Nanobody substitutions against a DP-EP family protein

The target was a DP-EP family protein from Oxalobacteraceae: MSKLTASTQFLNVLVQVKPGTKPGTQYTVQTAPAIPYVTQPDTVINYQIYDTSGFDIVFTGVTVVPADNDQLSPASVSISGKQLTFTDANTKSITFNIILNFKDKDGVEFSHDPQIQNDPQS

The starting nanobody, numbered sequentially along its chain, was: EVQLVESGGGLVQPGGSLTLSCAASGFTFSDYSMAWYRQAPGKKRELVAAILKSGGTSYMDSVKGRFTISRDNAKNSVYLQMNSLRAEDTAVYYCARLGTGEVAQTSWGQGTLVTVSS

Backbone model:
């Protein structure tokens, strides 16, 4: 055995922030994919703020429900605020609900509540 | 107009209990995840507990087993039962309506003060 092989999977989820279209809202949030599908054990998941329509938006964190699950690691927000990263053990076939938290330059807070789907048997 | 009105704060001794309530109006309550946050003097606002529109719950580590978040969609209300209170639980507690993709903005209540002191 003289050769290292990479086995870690990386899953990048693009985050788009647009002006809100409904009364009383300032922002809408979409992700691509809308529901990331985790098929490999110990997958690195990254949420990347990709397109903000010119607004200065950062992540402030993520809320995972339930918080003490045995699948998702604590998340880290990059120094720029533009990346939010965690890992998923993917040892159980479940759907997670998470809450992505954001802030603009004026301190306006907003959220998006997407899902993550584990599929350990694929 | 989105309104979130907290109540139930007050002064309590260590080991005591309080129930916080948040009455919501101006939106379809059952379509939104809700949360309780708290802010102590000189500290950042922190998430205490969240309850999803589907009913799933999440708690910060230091309150797990002592605090219970619940919701009553018929009464447009979210509650925080706080038991075994400690001095470090002293803070202003805020009810929040968490955003969705289409309505991403978080809405905040005015806050209710909880003081845990001998």
């Amino acid at each position: 055995m003289s050769k290292l092989t990479a086995s870690t999977q990386f899953l990048n989820v693009l985050v788009q922030v647009k002006p809100g279209t409904k009364p009383g809202t300032q922002y809408t949030v979409q992700t691509a994919p809308a529901i990331p599908y985790v098929t490999q054990p110990d997958t690195v998941i990254n949420y990347q703020i990709y397109d903000t329509s010119g607004f200065d938006i950062v992540f402030t964190g993520v809320t995972v429900v339930p918080a003490d699950n045995d699948q998702l690691s604590p998340a880290s927000v990059s120094i720029s605020g533009k990346q939010l990263t965690f890992t998923d053990a993917n040892t159980k076939s479940i759907t997670f609900n998470i809450i992505l938290n954001f802030k603009d330059k004026d301190g306006v807070e907003f959220s998006h509540d997407p899902q993550i789907q584990n599929d350990p048997q694929s | 107009e989105v309104q979130l009105v907290e109540s139930g704060g007050g002064l309590v001794q260590p080991g005591g209990s309080l129930t916080l309530s948040c009455a919501a109006s101006g939106f379809t309550f059952s379509d939104y995840s809700m949360a309780w946050y708290r802010q102590a003097p000189g500290k950042k606002r922190e998430l205490v507990a969240a309850i999803l529109k589907s009913g799933g719950t999440s708690y910060m580590d230091s309150v797990k087993g002592r605090f219970t978040i619940s919701r009553d969609n018929a009464k447009n209300s979210v509650y925080l039962q706080m038991n075994s209170l400690r001095a470090e639980d002293t803070a202003v507690y805020y009810c929040a309506r968490l955003g969705t993709g289409e309505v991403a903005q978080t809405s905040w209540g005015q806050g209710t003060l909880v003081t845990v002191s001998s």

All the structures and effects on binding described here were predicted by a model, not measured in a laboratory.

1. The predicted outcome of V103Y, in the nanobody's CDR3, was a gain in binding over the starting design. Valine had rested against target T25, whereas tyrosine lay against target K22, and the neighbouring binder residue E102 now packed on that lysine too. The ring probably offered a broader surface for the lysine's long aliphatic stem. This mutant became the template, the design on which further substitutions were made.

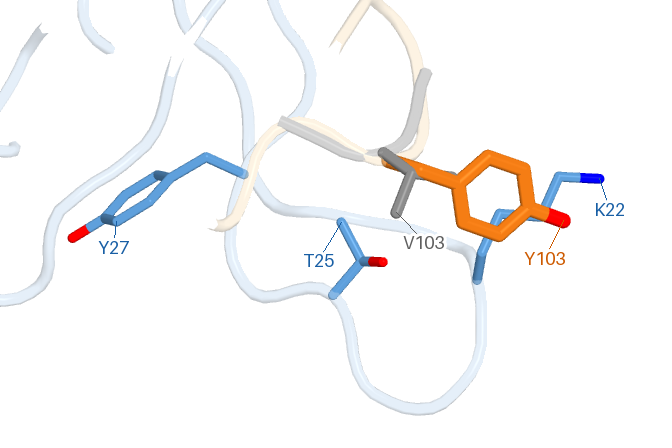
V103Y beside target K22, T25 and Y27, with the old side chain in gray, the new one in orange and the target's residues in blue. Dashes in these pictures mark polar contacts in a single prediction; the text goes by what most predictions agree on, which may be fewer bonds.

2. After T106I, also in CDR3, the computed affinity was higher. Threonine had made a main-chain hydrogen bond with target E109 and packed against it. Isoleucine kept both interactions and extended the packing to target F110 and S111. Both side chains are β-branched and suit an extended backbone, but the larger, nonpolar one apparently covered this target strand better. I106 was carried forward.

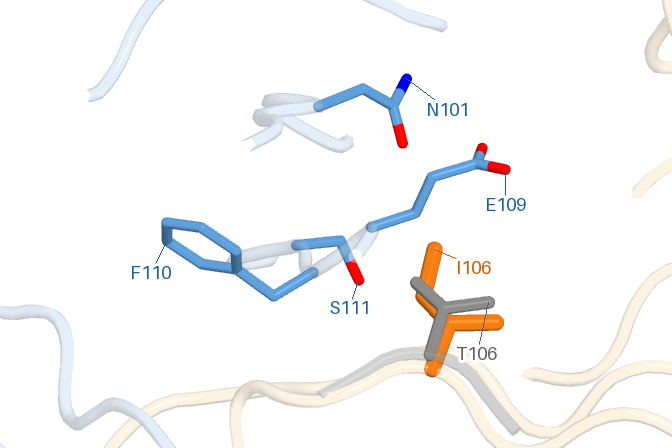
T106I with target E109, F110 and S111.

3. Under G99I and I106W together, predicted binding was far worse, and the model could not place the nanobody reliably. In the template's CDR3, the backbone of G99 hydrogen-bonded to target S111, and I106 lay along the same strand. Added bulk at either site could have disrupted that close approach, but the two effects could not be separated. The template was unchanged.

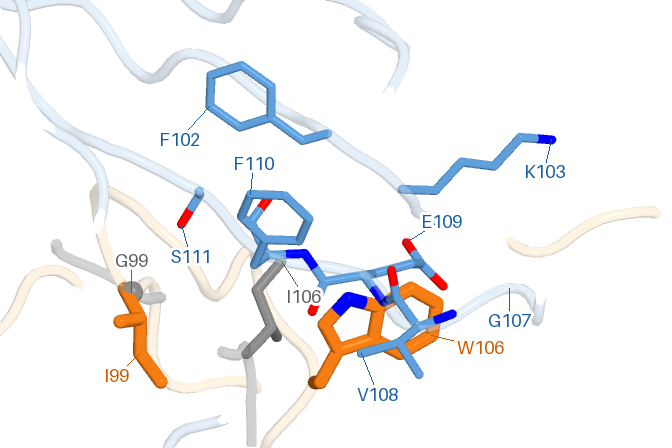
G99I and I106W superimposed on the template's pose, near target V108, E109, F110 and S111.

4. The model suggested that S58T in CDR2, combined with Y103K, left affinity higher than before. Serine had only grazed target T63, V64, V65 and A67, while threonine settled against V65, plausibly through its extra methyl group. Binder K103 touched target K22 and T25, as the tyrosine did in this comparison, and binder E102 gained packing on target T28. Neither substitution could be credited alone, and both entered the template.

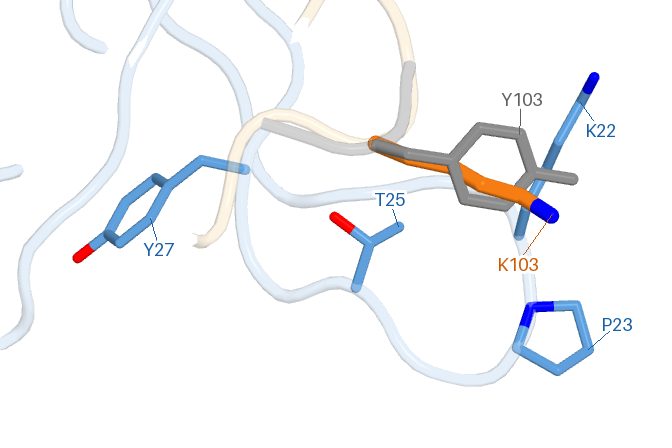
Y103K with target K22, P23, T25 and Y27.

5. The outcome of T58L was a large loss of predicted binding. Leucine kept the contact with target V65 and reached T63 as well, but over in CDR3, E102 lost its salt bridge to target K22 and K103 came away from target T25. The longer side chain may have shifted the whole nanobody, gaining local contact at the expense of more distant ones. T58 stayed.

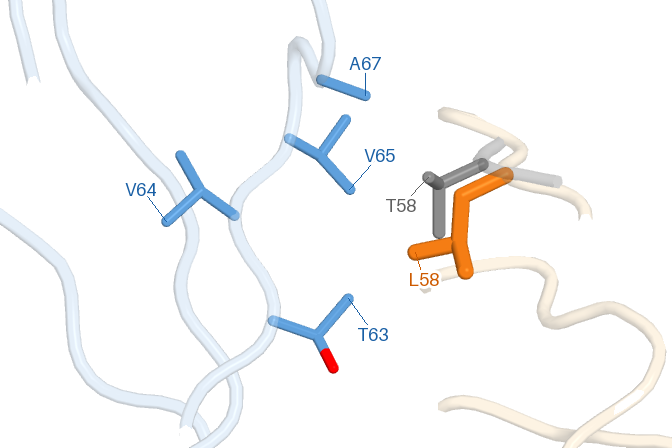
T58L beside target T63, V64, V65 and A67.

6. After A104G and I106T, the modelled affinity was much lower, and no dependable complex emerged. Binder A104 had sat centrally in CDR3, its backbone paired with target Y27 and S111 while it packed among target Y27, V29 and F110. Glycine would remove the methyl group and loosen the backbone, and threonine would give up some of the nonpolar surface of I106. Either could have contributed, and neither was kept.

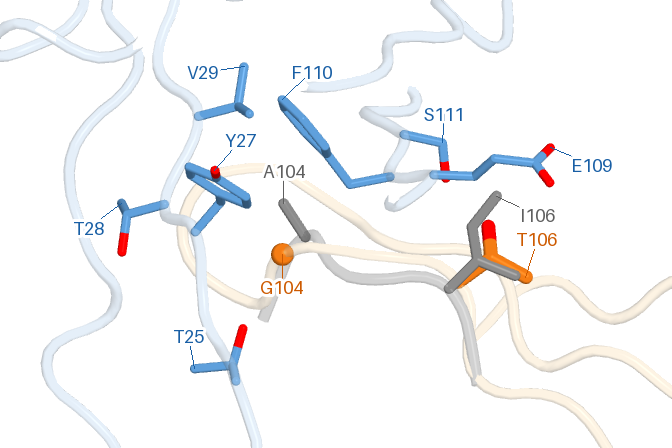
A104G and I106T laid onto the template's pose, with target Y27, V29, E109, F110 and S111.

7. Under A104M alone, binding was predicted to be far worse, with no convincing placement of the nanobody. Methionine is chemically compatible with target Y27, V29 and F110, so the likely trouble was size. With its backbone held to two target strands, this position probably had little room beyond a methyl group. The template retained alanine.

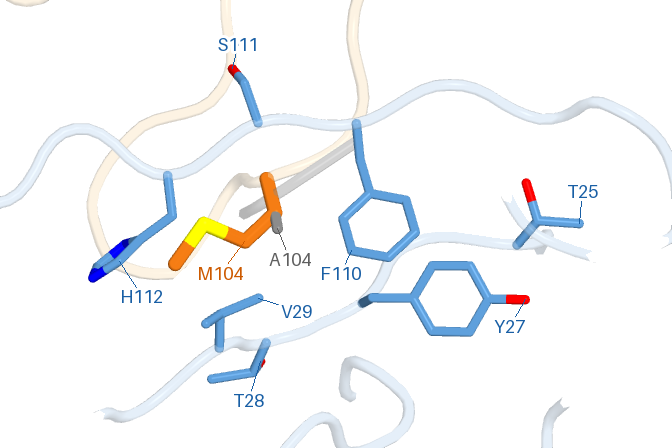
A104M among target Y27, V29, F110 and S111.

8. The model suggested that I106T by itself left affinity lower than before. The main-chain bond to target E109 survived, but packing on target E109, F110 and S111 disappeared, and new contacts from binder T100 to target D113 did not compensate. This supported a role for the nonpolar surface of I106, which was kept. The loss was milder than in mutant 6, implying that A104G had done additional harm there.

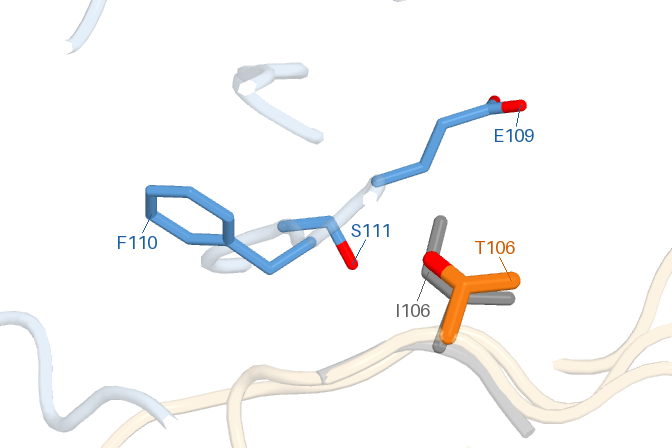
I106T against target E109, F110 and S111.

9. The computed outcome of A104Q was a severe loss of binding, and the model settled on no trustworthy pose. Glutamine would push a long side chain with a polar amide toward the largely nonpolar patch that alanine had occupied. Since methionine had also fared badly, crowding was the simplest shared explanation. The template stood.

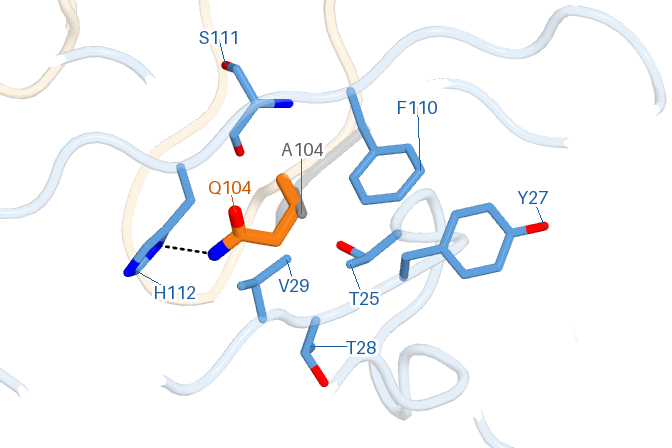
A104Q among target Y27, V29, F110 and H112.

10. After Y32F in CDR1 and K103Y in CDR3, the predicted affinity was about the same. Neither ring at binder position 32 made a consistent contact with the target. Y103 kept the packing on target K22 but not on T25, and binder E102 lost touch with target T28. Unless the substitutions offset each other, tyrosine and lysine served similarly here. The pair was not adopted.

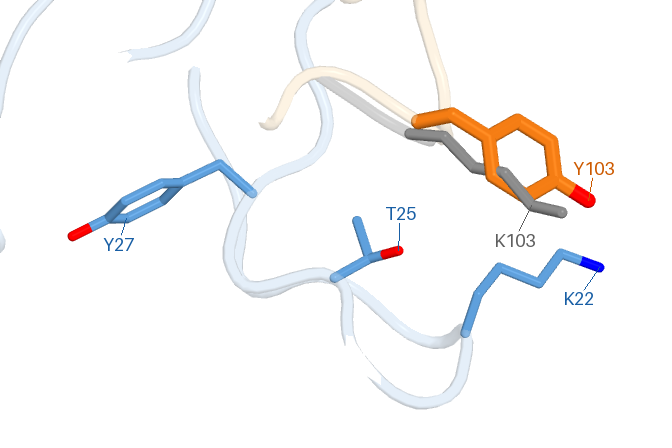
K103Y beside target K22, T25 and Y27.

11. Under Y32F, S33N and K103Y, modelled binding was better. Y103 packed on target K22 and T25 as lysine had, F32 made no steady contact, and binder E102 again lost target T28. Only S33N, in CDR1, distinguished this from mutant 10, which pointed to asparagine as the source of the gain in this background. Both serine and asparagine hydrogen-bonded to target D113, so the contacts did not explain the difference, though the amide may have met the carboxylate at a better distance. All three substitutions joined the template.

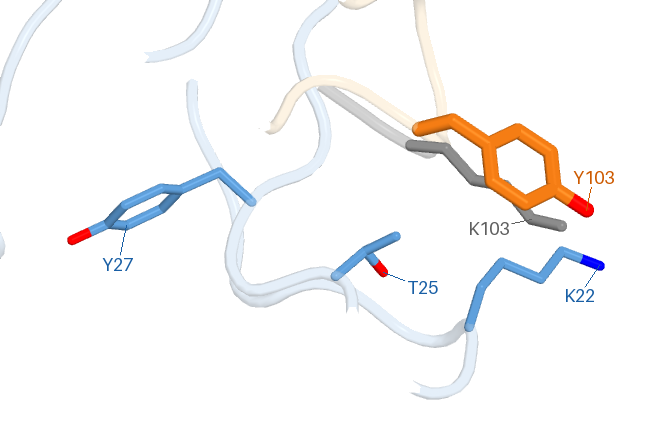
K103Y in the triple mutant, with target K22, T25 and Y27.

12. The model suggested that K53Q and T57Y in CDR2, with G99L in CDR3, left affinity far lower than before, and it gave no reliable arrangement of the complex. Glutamine could not replace the salt bridge from binder K53 to target D113. Tyrosine added bulk where T57 had merely brushed target V65, and leucine replaced the glycine whose backbone bonded to target S111. The blame could not be divided, and all three were dropped.

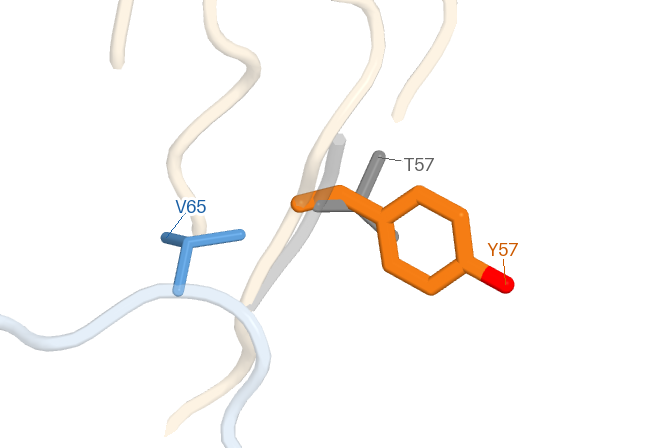
T57Y superimposed on the template's pose, near target V65.

13. The predicted outcome of L52I in CDR2, with G101S and A104G in CDR3, was a large loss of binding. I52 still touched target V65 and N97 but no longer I99. G104 kept its backbone bonds but lost all packing on target Y27, V29 and F110, while S101 added a hydrogen bond to the backbone of target V29. Binder T100, E102 and Q105 also lost contacts. Reduced nonpolar packing was a plausible cause, although no single substitution was isolated. None was retained.

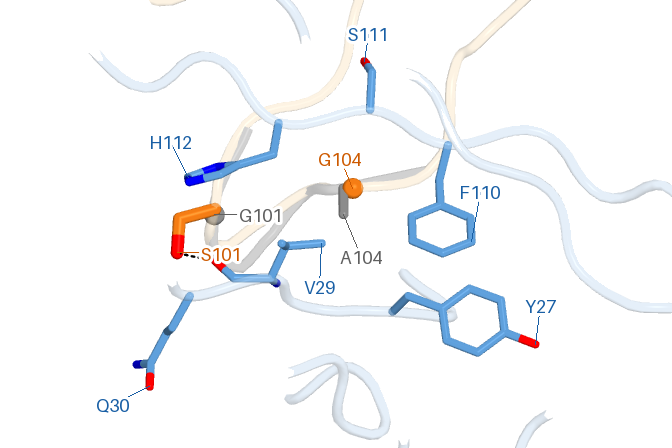
G101S and A104G with target Y27, V29, F110, S111 and H112.

14. After T100I and Y103K, both in CDR3, the computed affinity was much lower. Isoleucine replaced threonine's hydrogen bond to target D113 with simple packing, and K103 found no stable partner. Binder L52 lost target I99, and the packing of binder E102 moved from target K22 to T28. Because lysine had been tolerated at 103 earlier, suspicion fell mainly on placing a nonpolar group against the aspartate. The template was left as it was.

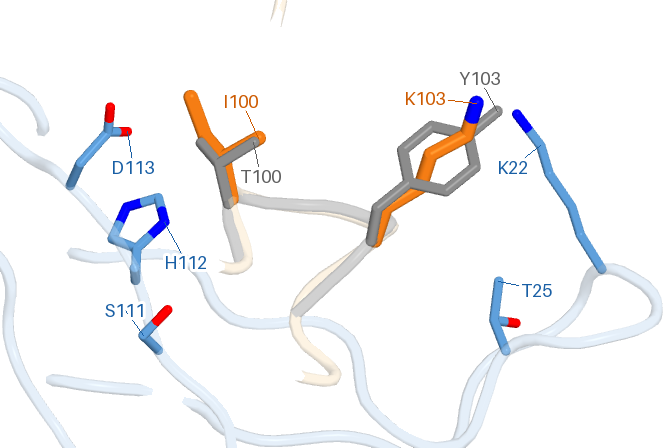
T100I and Y103K with target K22, T25, H112 and D113.

15. Under T100N, predicted binding was worse. Locally, asparagine looked well connected: it kept a hydrogen bond to target D113, packed against it, and added bonds to target H112 and the backbones of S111 and D113. However, binder L52 came off target I99, and binder Y103 off target T25. The extra polar bonds, which must compete with water, perhaps failed to repay that lost packing. T100 remained.

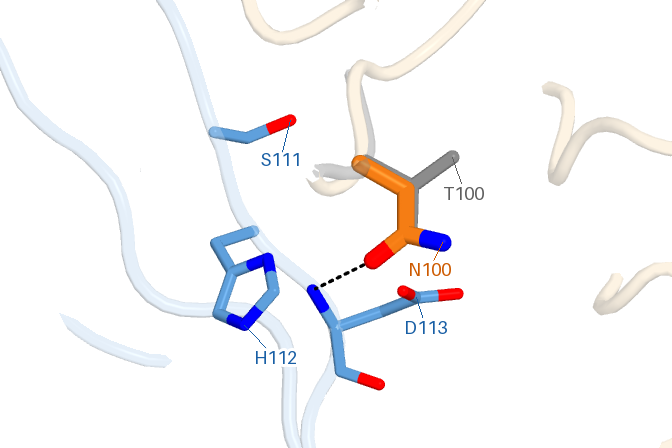
T100N beside target S111, H112 and D113.

16. The model suggested that L52F, G99N and I106Y left affinity far below the template's, with no pose secure enough to interpret. Binder L52 had fitted against target V65, N97 and I99, while G99 and I106 of CDR3 had lain against the target strand carrying S111. Each substitution enlarged a residue already in contact, so crowding was plausible, though its site was uncertain. The mutant was set aside.

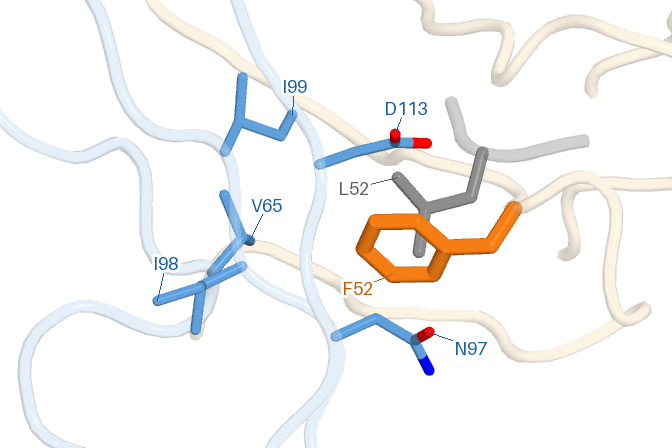
L52F with target V65, N97 and I99.

17. The outcome of Q105I, in CDR3, was a large loss of predicted binding, and the complex was no longer well defined. Glutamine had hydrogen-bonded to the backbone of target Q26 while packing on target V108, linking two separate stretches of the target chain. Isoleucine is shorter, branched and has no side-chain hydrogen-bonding group, so it presumably could not make that link. Q105 was kept.

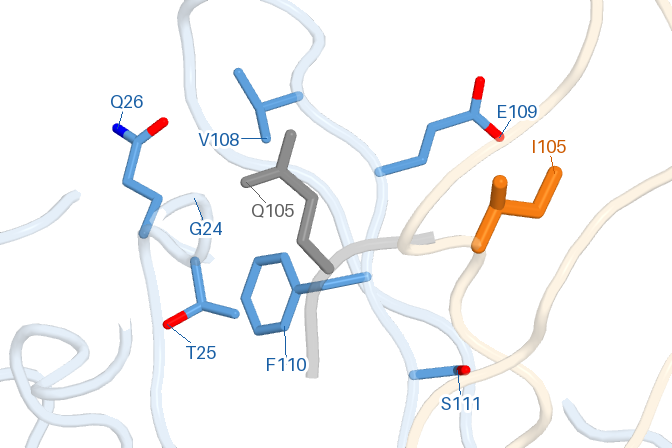
Q105I laid onto the template's pose, near target T25, Q26, V108 and F110.

18. After E102A in CDR3, the expected affinity was essentially the same. Alanine still packed on target K22, but the salt bridge was gone, as was the contact between binder Y103 and target T25. The ion pair apparently contributed little, as often happens when water can solvate both charges. With no gain, the template kept E102.

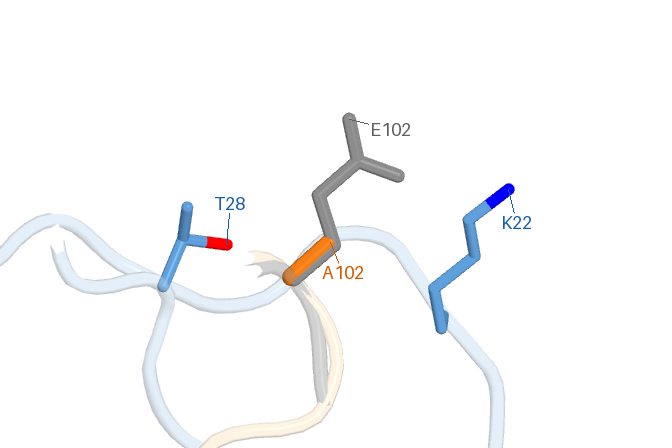
E102A beside target K22 and T28.

19. Under N33F, Y103R and I106E, modelled binding was far worse, and the nanobody had no credible docking position. Phenylalanine could not make the hydrogen bond from binder N33 to target D113. Arginine would bring positive charge near target K22, and glutamate would put negative charge beside target E109 in place of nonpolar packing. Any of these could have hurt, and none was carried forward.

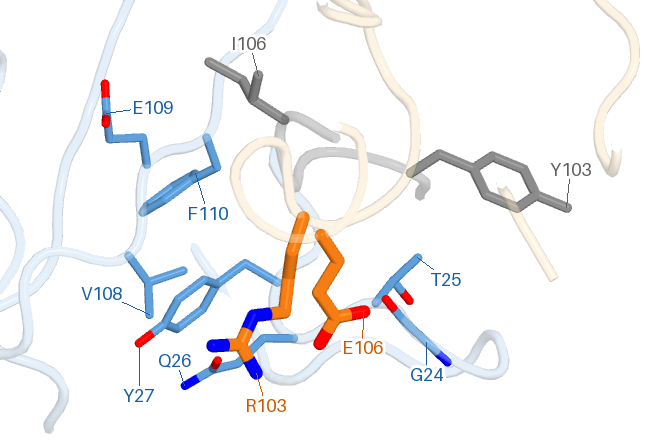
I106E and Y103R superimposed on the template's pose, with target T25, Y27, E109 and F110.

The best design overall was mutant 11, which differed from the start by Y32F, S33N, S58T, V103Y and T106I. It was predicted to bind far better than the starting nanobody, and its interface was modelled with confidence.

Its sequence was: EVQLVESGGGLVQPGGSLTLSCAASGFTFSDFNMAWYRQAPGKKRELVAAILKSGGTTYMDSVKGRFTISRDNAKNSVYLQMNSLRAEDTAVYYCARLGTGEYAQISWGQGTLVTVSS

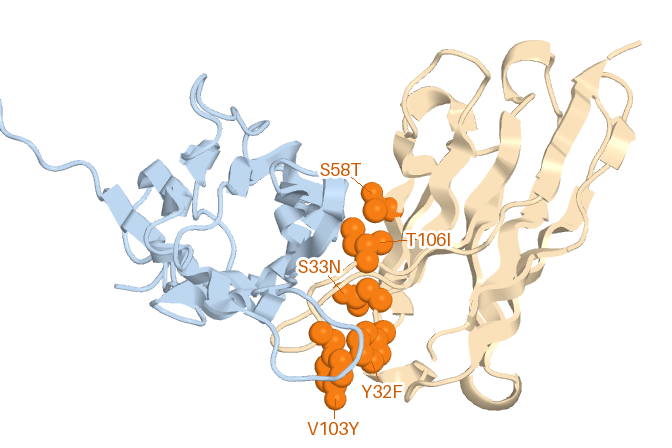
The whole final complex, with the target in pale blue, the nanobody in pale orange and the side chains that differ from the start as orange spheres.

The predictions favored a binder whose CDR3 backbone hydrogen-bonded to two target segments, Y27 to V29 and E109 to H112, with side chains sized to preserve that approach. Binder position 104 called for alanine, since longer residues fared very badly and glycine appeared to sacrifice useful packing. Glutamine was preferred to isoleucine at 105, and isoleucine to threonine at 106. Binder G99 and G101 were safest left alone, although their replacements, like the aromatic and acidic residues at 106, were seen only alongside other substitutions.

Around target D113, the favored binder residues were hydrogen-bond donors and a positive charge: N33, T100 and K53. On the target surface formed by T63, V65, N97 and I99, the best design used the moderately sized side chains of L47, L52, T58 and L98, while its framework R45 paired with target E109. The edge near target K22 was more permissive: tyrosine surpassed valine at binder position 103, lysine served there in some backgrounds, and the charge at 102 was dispensable.

The predictions argued against extra bulk where the backbones came close, and probably against nonpolar replacements facing target D113. They also disfavored substitutions such as T58L and T100N, which enriched their own surroundings while contacts were lost elsewhere in the interface.